Designing a nanobody against a grass dirigent protein

The target is a dirigent protein from Poaceae, possibly a single domain of it: MHLHQFPALPGVPNRNEYGVINSTEPIGFGQMYVHDWFLTTGSNANENVVGRLQGFHLQAGQTTTSWYMAHTMVFSDGSFAGSTIEVFGLFGVKPNGQWSITGGTGTFASAHGTIKFTNSQSSTATDDIRELDIHVFHTPEAVV

The starting nanobody, numbered sequentially rather than by an antibody scheme: EVQLVESGGGLVQAGGSLRLSCVASGITIEYLKMAWYRQPPGNERDWVATIDYGRTFYADSVKGRFTVSRDNAKNTLYLQMNSLEPEDTATYYCWDMLFHIWGQGTLVTVSS

Here is the predicted structure of the unmutated complex.
Amino acid sequence: MHLHQFPALPGVPNRNEYGVINSTEPIGFGQMYVHDWFLTTGSNANENVVGRLQGFHLQAGQTTTSWYMAHTMVFSDGSFAGSTIEVFGLFGVKPNGQWSITGGTGTFASAHGTIKFTNSQSSTATDDIRELDIHVFHTPEAVV
Amino acid sequence: EVQLVESGGGLVQAGGSLRLSCVASGITIEYLKMAWYRQPPGNERDWVATIDYGRTFYADSVKGRFTVSRDNAKNTLYLQMNSLEPEDTATYYCWDMLFHIWGQGTLVTVSS
Repeated sequence: MHLHQFPALPGVPNRNEYGVINSTEPIGFGQMYVHDWFLTTGSNANENVVGRLQGFHLQAGQTTTSWYMAHTMVFSDGSFAGSTIEVFGLFGVKPNGQWSITGGTGTFASAHGTIKFTNSQSSTATDDIRELDIHVFHTPEAVV
Repeated sequence: EVQLVESGGGLVQAGGSLRLSCVASGITIEYLKMAWYRQPPGNERDWVATIDYGRTFYADSVKGRFTVSRDNAKNTLYLQMNSLEPEDTATYYCWDMLFHIWGQGTLVTVSS
């Protein structure tokens, strides 16, 4: 699955994030963006949208870059439509990493797991495309 | 504090070459998506080149003439400008996509 991040850029239209706090602290500590990133099955941004990651990212490092990511993955296509996965984790300066799945709704109630992300070769000068490898687990609810 | 400081601008004859430098402090640039922009006199800032991890991207107007690179040991971004034309006259800025920070710029003047 491919995530499409269109960073806020001066004078460039059609971005899917917005700077809500502009920090003056060293290394941008406290800089914050709200984002609505979209997901496609393939790497082409013109494919049908199958979901969204909606939330924020916050620069929470005082000495090294450490973007705290908090977003809900909302599925809009197929058998998972209307279900959500709750995702937290860090994005540092390195292009690859992992996020934690800490919950979900609908099909993904009680979800846990990980999302591995890597920078896609389909990224452009203005747009970041990330390949997501989603490992989601959930346990059927026990009724007592 | 994160700072970007451009240098290497100056006056050069058409057909000449310059190498611009952008020294970063307060951040390690090795994996950052960084770019060069230029602002011709009386005009908007235009994108020139981007470096992202190991990939480079160029505006059509500079493709084949300009090369963006970085030296991770010196924490420095470079723009090698060859076959300069009067239309390349501008103030050149480096920029980082993570913090949205601009340098002060370095002026390049290409005489005909």

Nothing here was measured; every structure and outcome is a computed prediction.

Step 1. Y31R+Y53F changed two binder tyrosines. Y31, in CDR1, had packed against target K94 and P95, and Y53, in CDR2, against the same proline. The variant ranked worse, and the starting design remained the reference. No reliable pose emerged, so the new contacts were unknown. An arginine beside target K94 might have been repelled, but its effect could not be separated from the loss of the hydroxyl at 53.

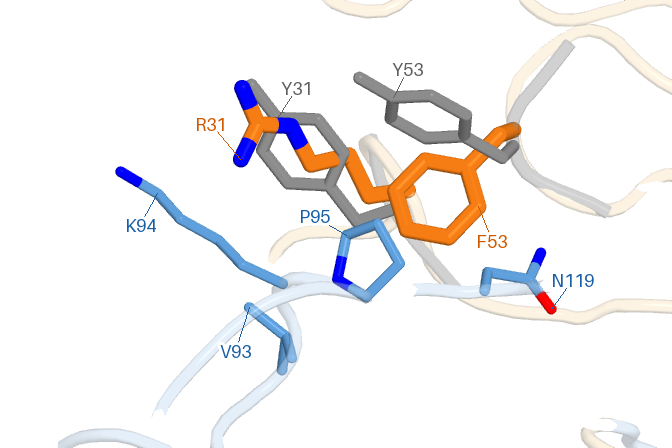
Y31R+Y53F overlaid near target V93, K94, P95 and N119, with old side chains in gray, new ones in orange and target residues in blue. Each close-up shows one of several predicted models, with close polar atoms joined by dashes; the text follows the consensus of the predictions, so the two can differ.

Step 2. In F57L+L98K, the CDR2 phenylalanine had rested on target loop residues T124 and A125, and the CDR3 leucine on target T65 and W67. Predicted affinity fell, and the pair was dropped. The model could not place this binder with confidence. Burying a lysine charge in a largely nonpolar spot may have been costly, as may removing the flat ring at 57.

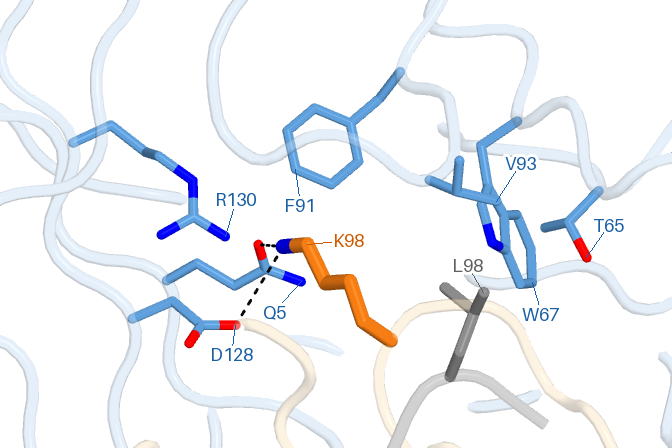
L98K with target T65, W67, F91 and V93 among the surrounding residues.

Step 3. H100Y replaced a CDR3 histidine that had touched target A8 and Y33 and hydrogen bonded to the latter. The ranking was essentially unchanged, so the reference kept its histidine. The tyrosine hydrogen bonded to target Q5 and E17 and packed against Y33 and W67, all on strands. Apparently the larger ring fitted, but its new contacts only made up for those given up.

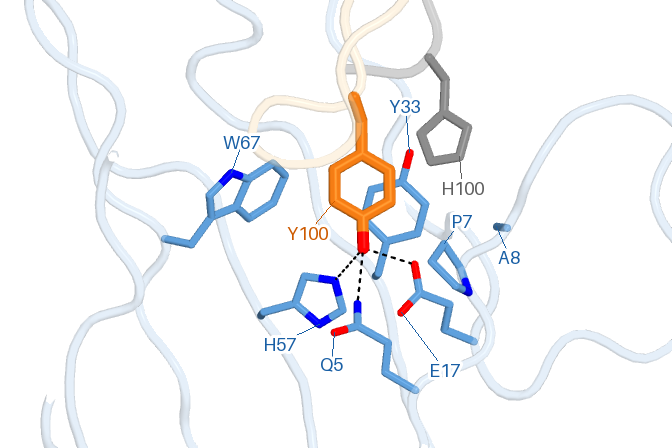
H100Y among target Q5, A8, E17, Y33, H57 and W67.

Step 4. I27H+R55S combined changes in CDR1 and CDR2. Binder I27 had only grazed target T65, whereas R55 had lain against target Q121 and hydrogen bonded to the backbone of Q121 and S123. The pair was computed to be unfavorable and was not kept. Its binding mode was uncertain. Serine is probably too short to reach the backbone that arginine held, although the histidine could also have contributed.

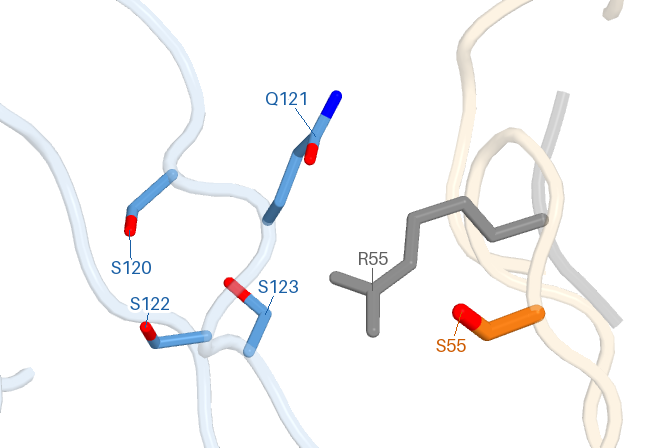
R55S beside the target loop from S120 to S123.

Step 5. Y53M+L98V altered the CDR2 tyrosine lying on target P95 and the CDR3 leucine lying on target T65 and W67. Predicted affinity stayed about level, and the reference stood. Methionine still covered P95. Valine kept W67 but lost T65, while neighboring binder F99 picked up W67. Both positions seemed to tolerate another hydrophobic side chain.

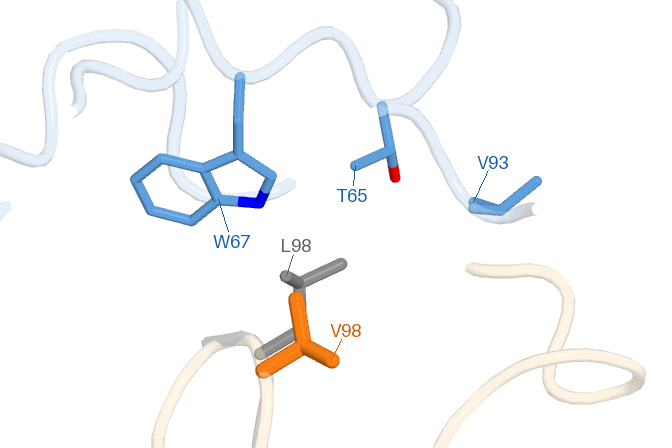
L98V next to target T65, W67 and V93.

Step 6. Y31W+F99S enlarged the CDR1 ring that had met target K94 and P95 and removed a CDR3 ring that had met target I27, G28 and T65. The result was neither superior nor inferior by the score, and neither change was retained. Tryptophan preserved the tyrosine's contacts, while serine made only glancing ones. Binder L98 gained a backbone hydrogen bond to target W67, but binder H100 lost its bond to target Y33. Gains and losses may have canceled, and a ring at 99 appeared dispensable.

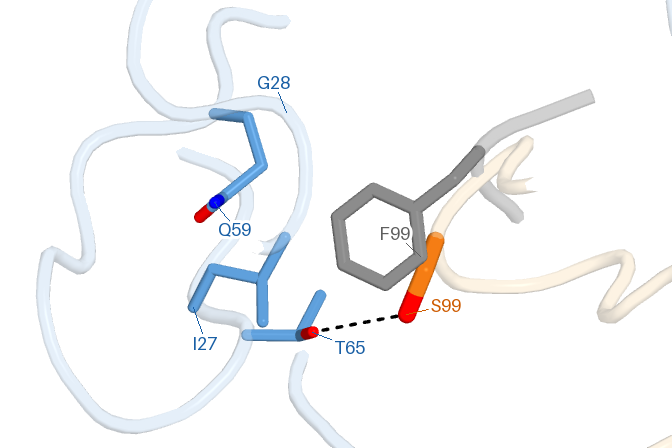
F99S near target I27, G28, Q59 and T65.

Step 7. Y31I+R55A replaced the CDR1 tyrosine on target K94 and P95 and the CDR2 arginine bonded to the target backbone at Q121 and S123. These changes were expected to hurt, and the reference was unchanged. There was no trustworthy pose to inspect. An alanine side chain cannot hydrogen bond, and isoleucine lacks the broad face shared by tyrosine and tryptophan, so either loss could have mattered.

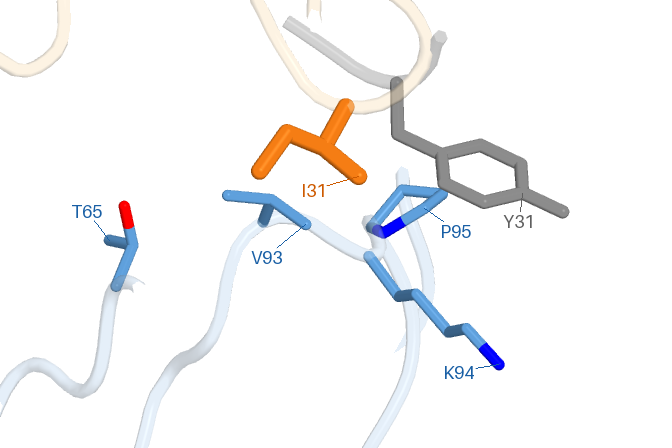
Y31I overlaid near target T65, V93, K94 and P95.

Step 8. R55Y+F99S exchanged the CDR2 arginine that had held target Q121 and S123, along with the CDR3 phenylalanine against target I27, G28 and T65. The design was inferior by the score and was set aside. Its pose, too, was unresolved. Because F99S had been tolerated alongside Y31W, suspicion fell on position 55. Serine, alanine and tyrosine there had all accompanied a decline, suggesting a need for arginine's reach and hydrogen bond donors, though none was tested alone.

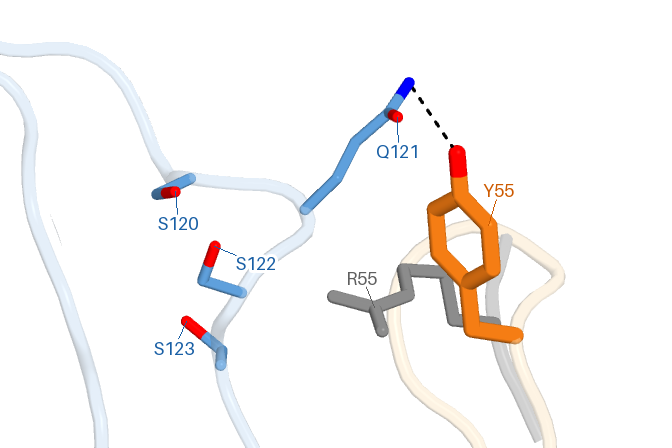
R55Y alongside target S120, Q121, S122 and S123.

Step 9. I27F+F99N added a ring in CDR1, where isoleucine had scarcely reached target T65, and removed the CDR3 ring that had covered target I27, G28 and T65. Predicted affinity rose, and this design became the reference. Binder F27 packed against target I27. N99 hydrogen bonded to target T65 and, through its backbone, to Q31, while binder H100 gained contact with target W67. Plausibly F27 took over the nonpolar contact while asparagine satisfied the polar groups nearby, but the credit belonged to the pair.

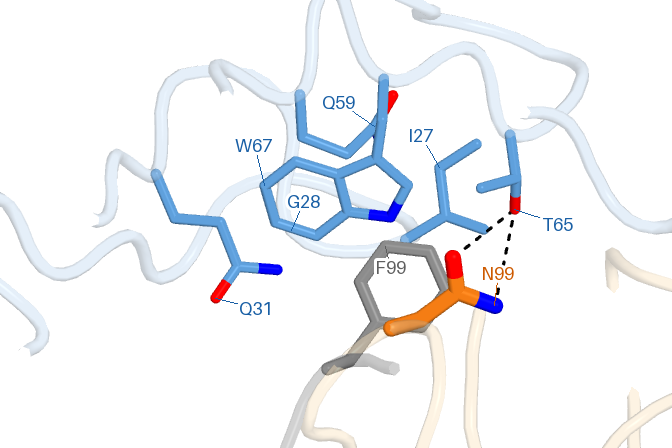
F99N with target I27, G28, Q31, Q59, T65 and W67.

Step 10. F27L+N99Y revisited both sites, where CDR1 F27 had leaned on target I27 and CDR3 N99 had bonded to target Q31 and T65. The variant ranked worse, so F27 and N99 stayed. Leucine found no lasting contact. Tyrosine packed against target I27, G28, T65 and W67 and still bonded to T65, but the Q31 bond disappeared and binder L98 left T65. The extra bulk at 99 apparently did not repay these losses.

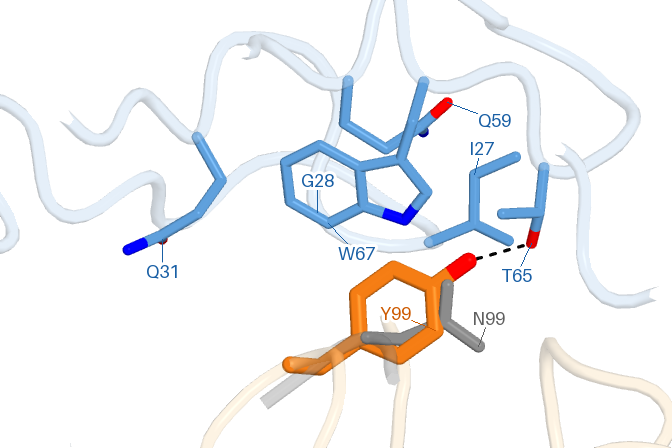
N99Y with target I27, G28, Q31, Q59, T65 and W67.

Step 11. M97Y+H100Y placed two tyrosines in CDR3. M97 had touched target L9, and H100 had packed against target Y33 and W67 with a hydrogen bond to Y33. The combination was computed to be favorable and became the reference. Y97 packed against target P7 and T126 and bonded to the backbone of A125, as binder T50 now did too. Y100 kept the aromatic packing and bonded to target E17 and H57. Tyrosine likely suited both sites by offering a ring and a hydroxyl together. Since H100Y alone had been neutral in step 3, the gain may have depended on Y97 or on the changes from step 9.

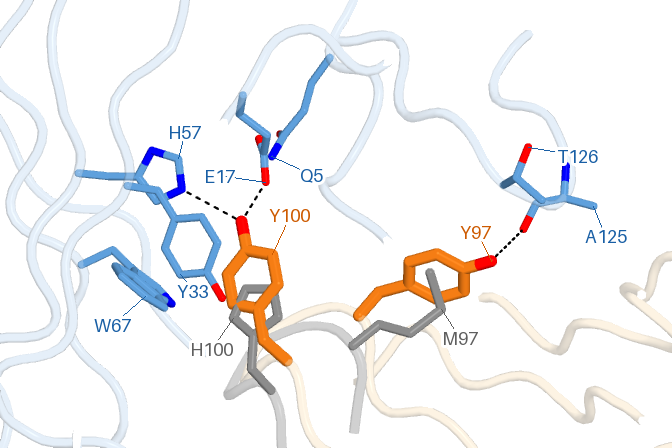
M97Y+H100Y among target E17, Y33, H57, W67, A125 and T126.

Step 12. G26V gave a side chain to a CDR1 glycine that had only brushed target I27. The change was expected to help and was carried into the reference. Valine itself made hardly more contact, so direct packing did not explain the gain. However, binder framework residue Q3 formed a hydrogen bond to the backbone of target I27, while binder V2 lost contact with that residue. Valine restricts a backbone more than glycine does and may have steadied this edge of the interface.

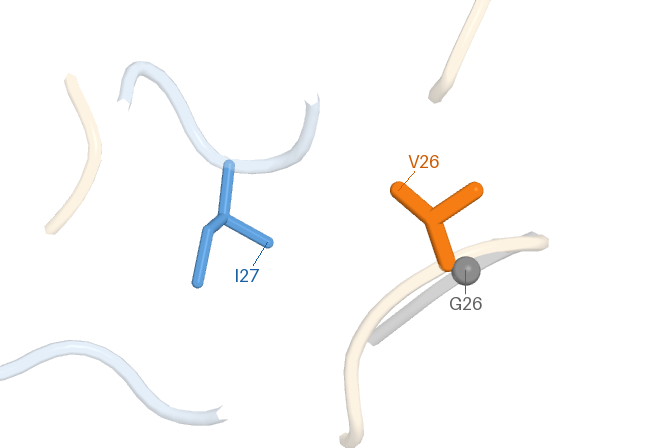
G26V beside target I27.

Step 13. K33L+Y100D changed two well-connected residues. K33, in CDR1, had formed a salt bridge with target D128, bonded to the backbone of T124 and D127, and touched A125. Y100, in CDR3, had bonded to target E17 and H57 and packed against Y33 and W67. Predicted affinity fell sharply, and both changes were discarded. The binder shifted, leaving leucine on target P7 and aspartate with only marginal contacts. Leucine could not replace lysine's polar bonds, and aspartate removed a ring while introducing a negative charge at a site facing target E17. Either could have dislodged the binder.

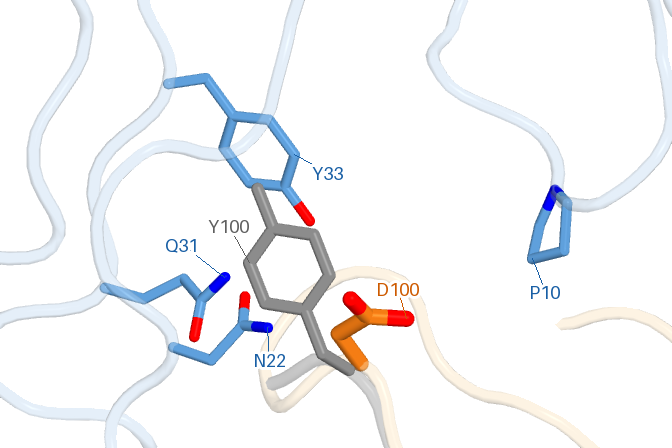
Y100D in an overlay with target P10, N22, Q31 and Y33.

Step 14. L32H+Y53G changed a CDR1 leucine that had packed against target V93 and a CDR2 tyrosine that by now had no stable target contact. The variant was superior by the score and took over as the reference. Histidine only skimmed V93 and glycine made no steady contact, but binder D52 gained a hydrogen bond to target N119. Glycine may have let CDR2 adjust, though the new side chain contacts did not explain the result and neither change was isolated.

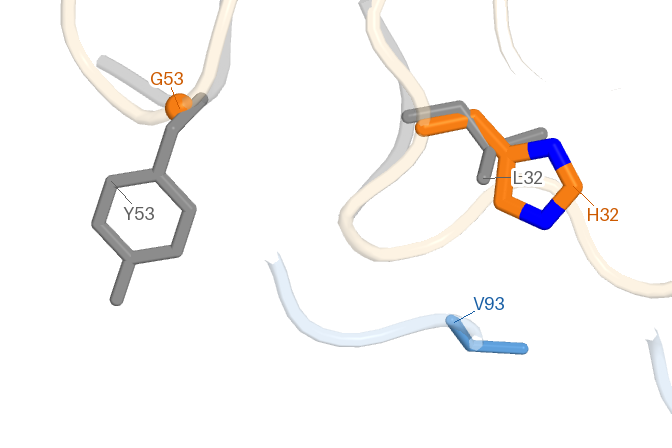
L32H+Y53G near target V93.

Step 15. F57N+Y100G removed the CDR2 ring on target T124 and A125 and the CDR3 ring that had engaged target E17, Y33, H57 and W67. The design ranked far worse, and the reference was retained. The binder moved on the target, with asparagine against T126 and glycine just grazing Q31, and binder Q3 lost its hold on target P26 and I27. The resemblance to step 13 pointed to Y100 as an anchor, although the loss of F57 may have added to the damage.

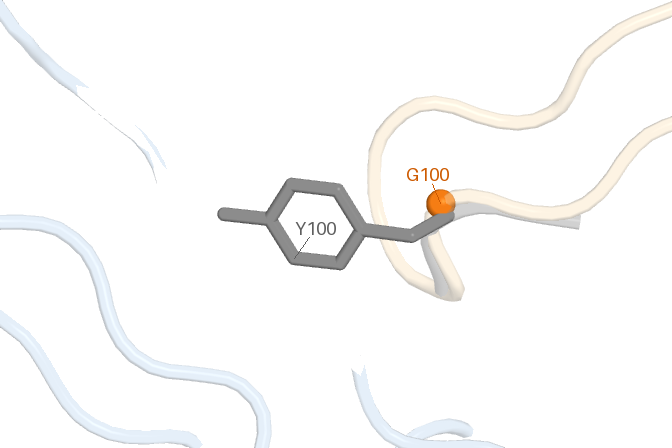
Y100G in an overlay, with no target residue close enough to be drawn.

The best design was that of step 14, carrying G26V+I27F+L32H+Y53G+M97Y+F99N+H100Y. It ranked far better than the start, and its interface was predicted with confidence.

Its sequence: EVQLVESGGGLVQAGGSLRLSCVASVFTIEYHKMAWYRQPPGNERDWVATIDGGRTFYADSVKGRFTVSRDNAKNTLYLQMNSLEPEDTATYYCWDYLNYIWGQGTLVTVSS

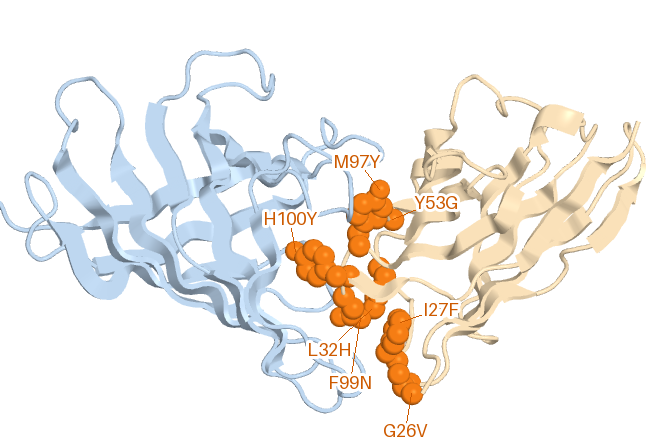
The whole final complex, with the target in pale blue, the binder in pale orange and the side chains that differ from the start as orange spheres.

The predictions favored a binder that held both the target's strands and its loops. On the strands, they favored tyrosine at binder position 100, packed against target Y33 and W67 and bonded to E17 and H57. Beside it they favored a hydrophobic residue at 98, facing target T65, F91 and V93, and a small polar asparagine at 99, bonding to target Q31 and T65. Along the target stretch from Q121 to D128, the preferred binder residues were K33 for its salt bridge and backbone bonds, R55 for further backbone bonds, F57 for packing, and Y97 for both packing and bonding. At the edges, the preferred designs had phenylalanine at 27 against target I27, valine at 26, and an aromatic ring at 31 against target K94, while position 53 needed no side chain.

The predictions disfavored designs that lost the ring at 31, 57 or 100, replaced K33 or R55, put a charge at 98, or paired a smaller residue at 27 with a bulky one at 99. These warnings came from paired changes, so each is less certain for a single position than for the pair tested.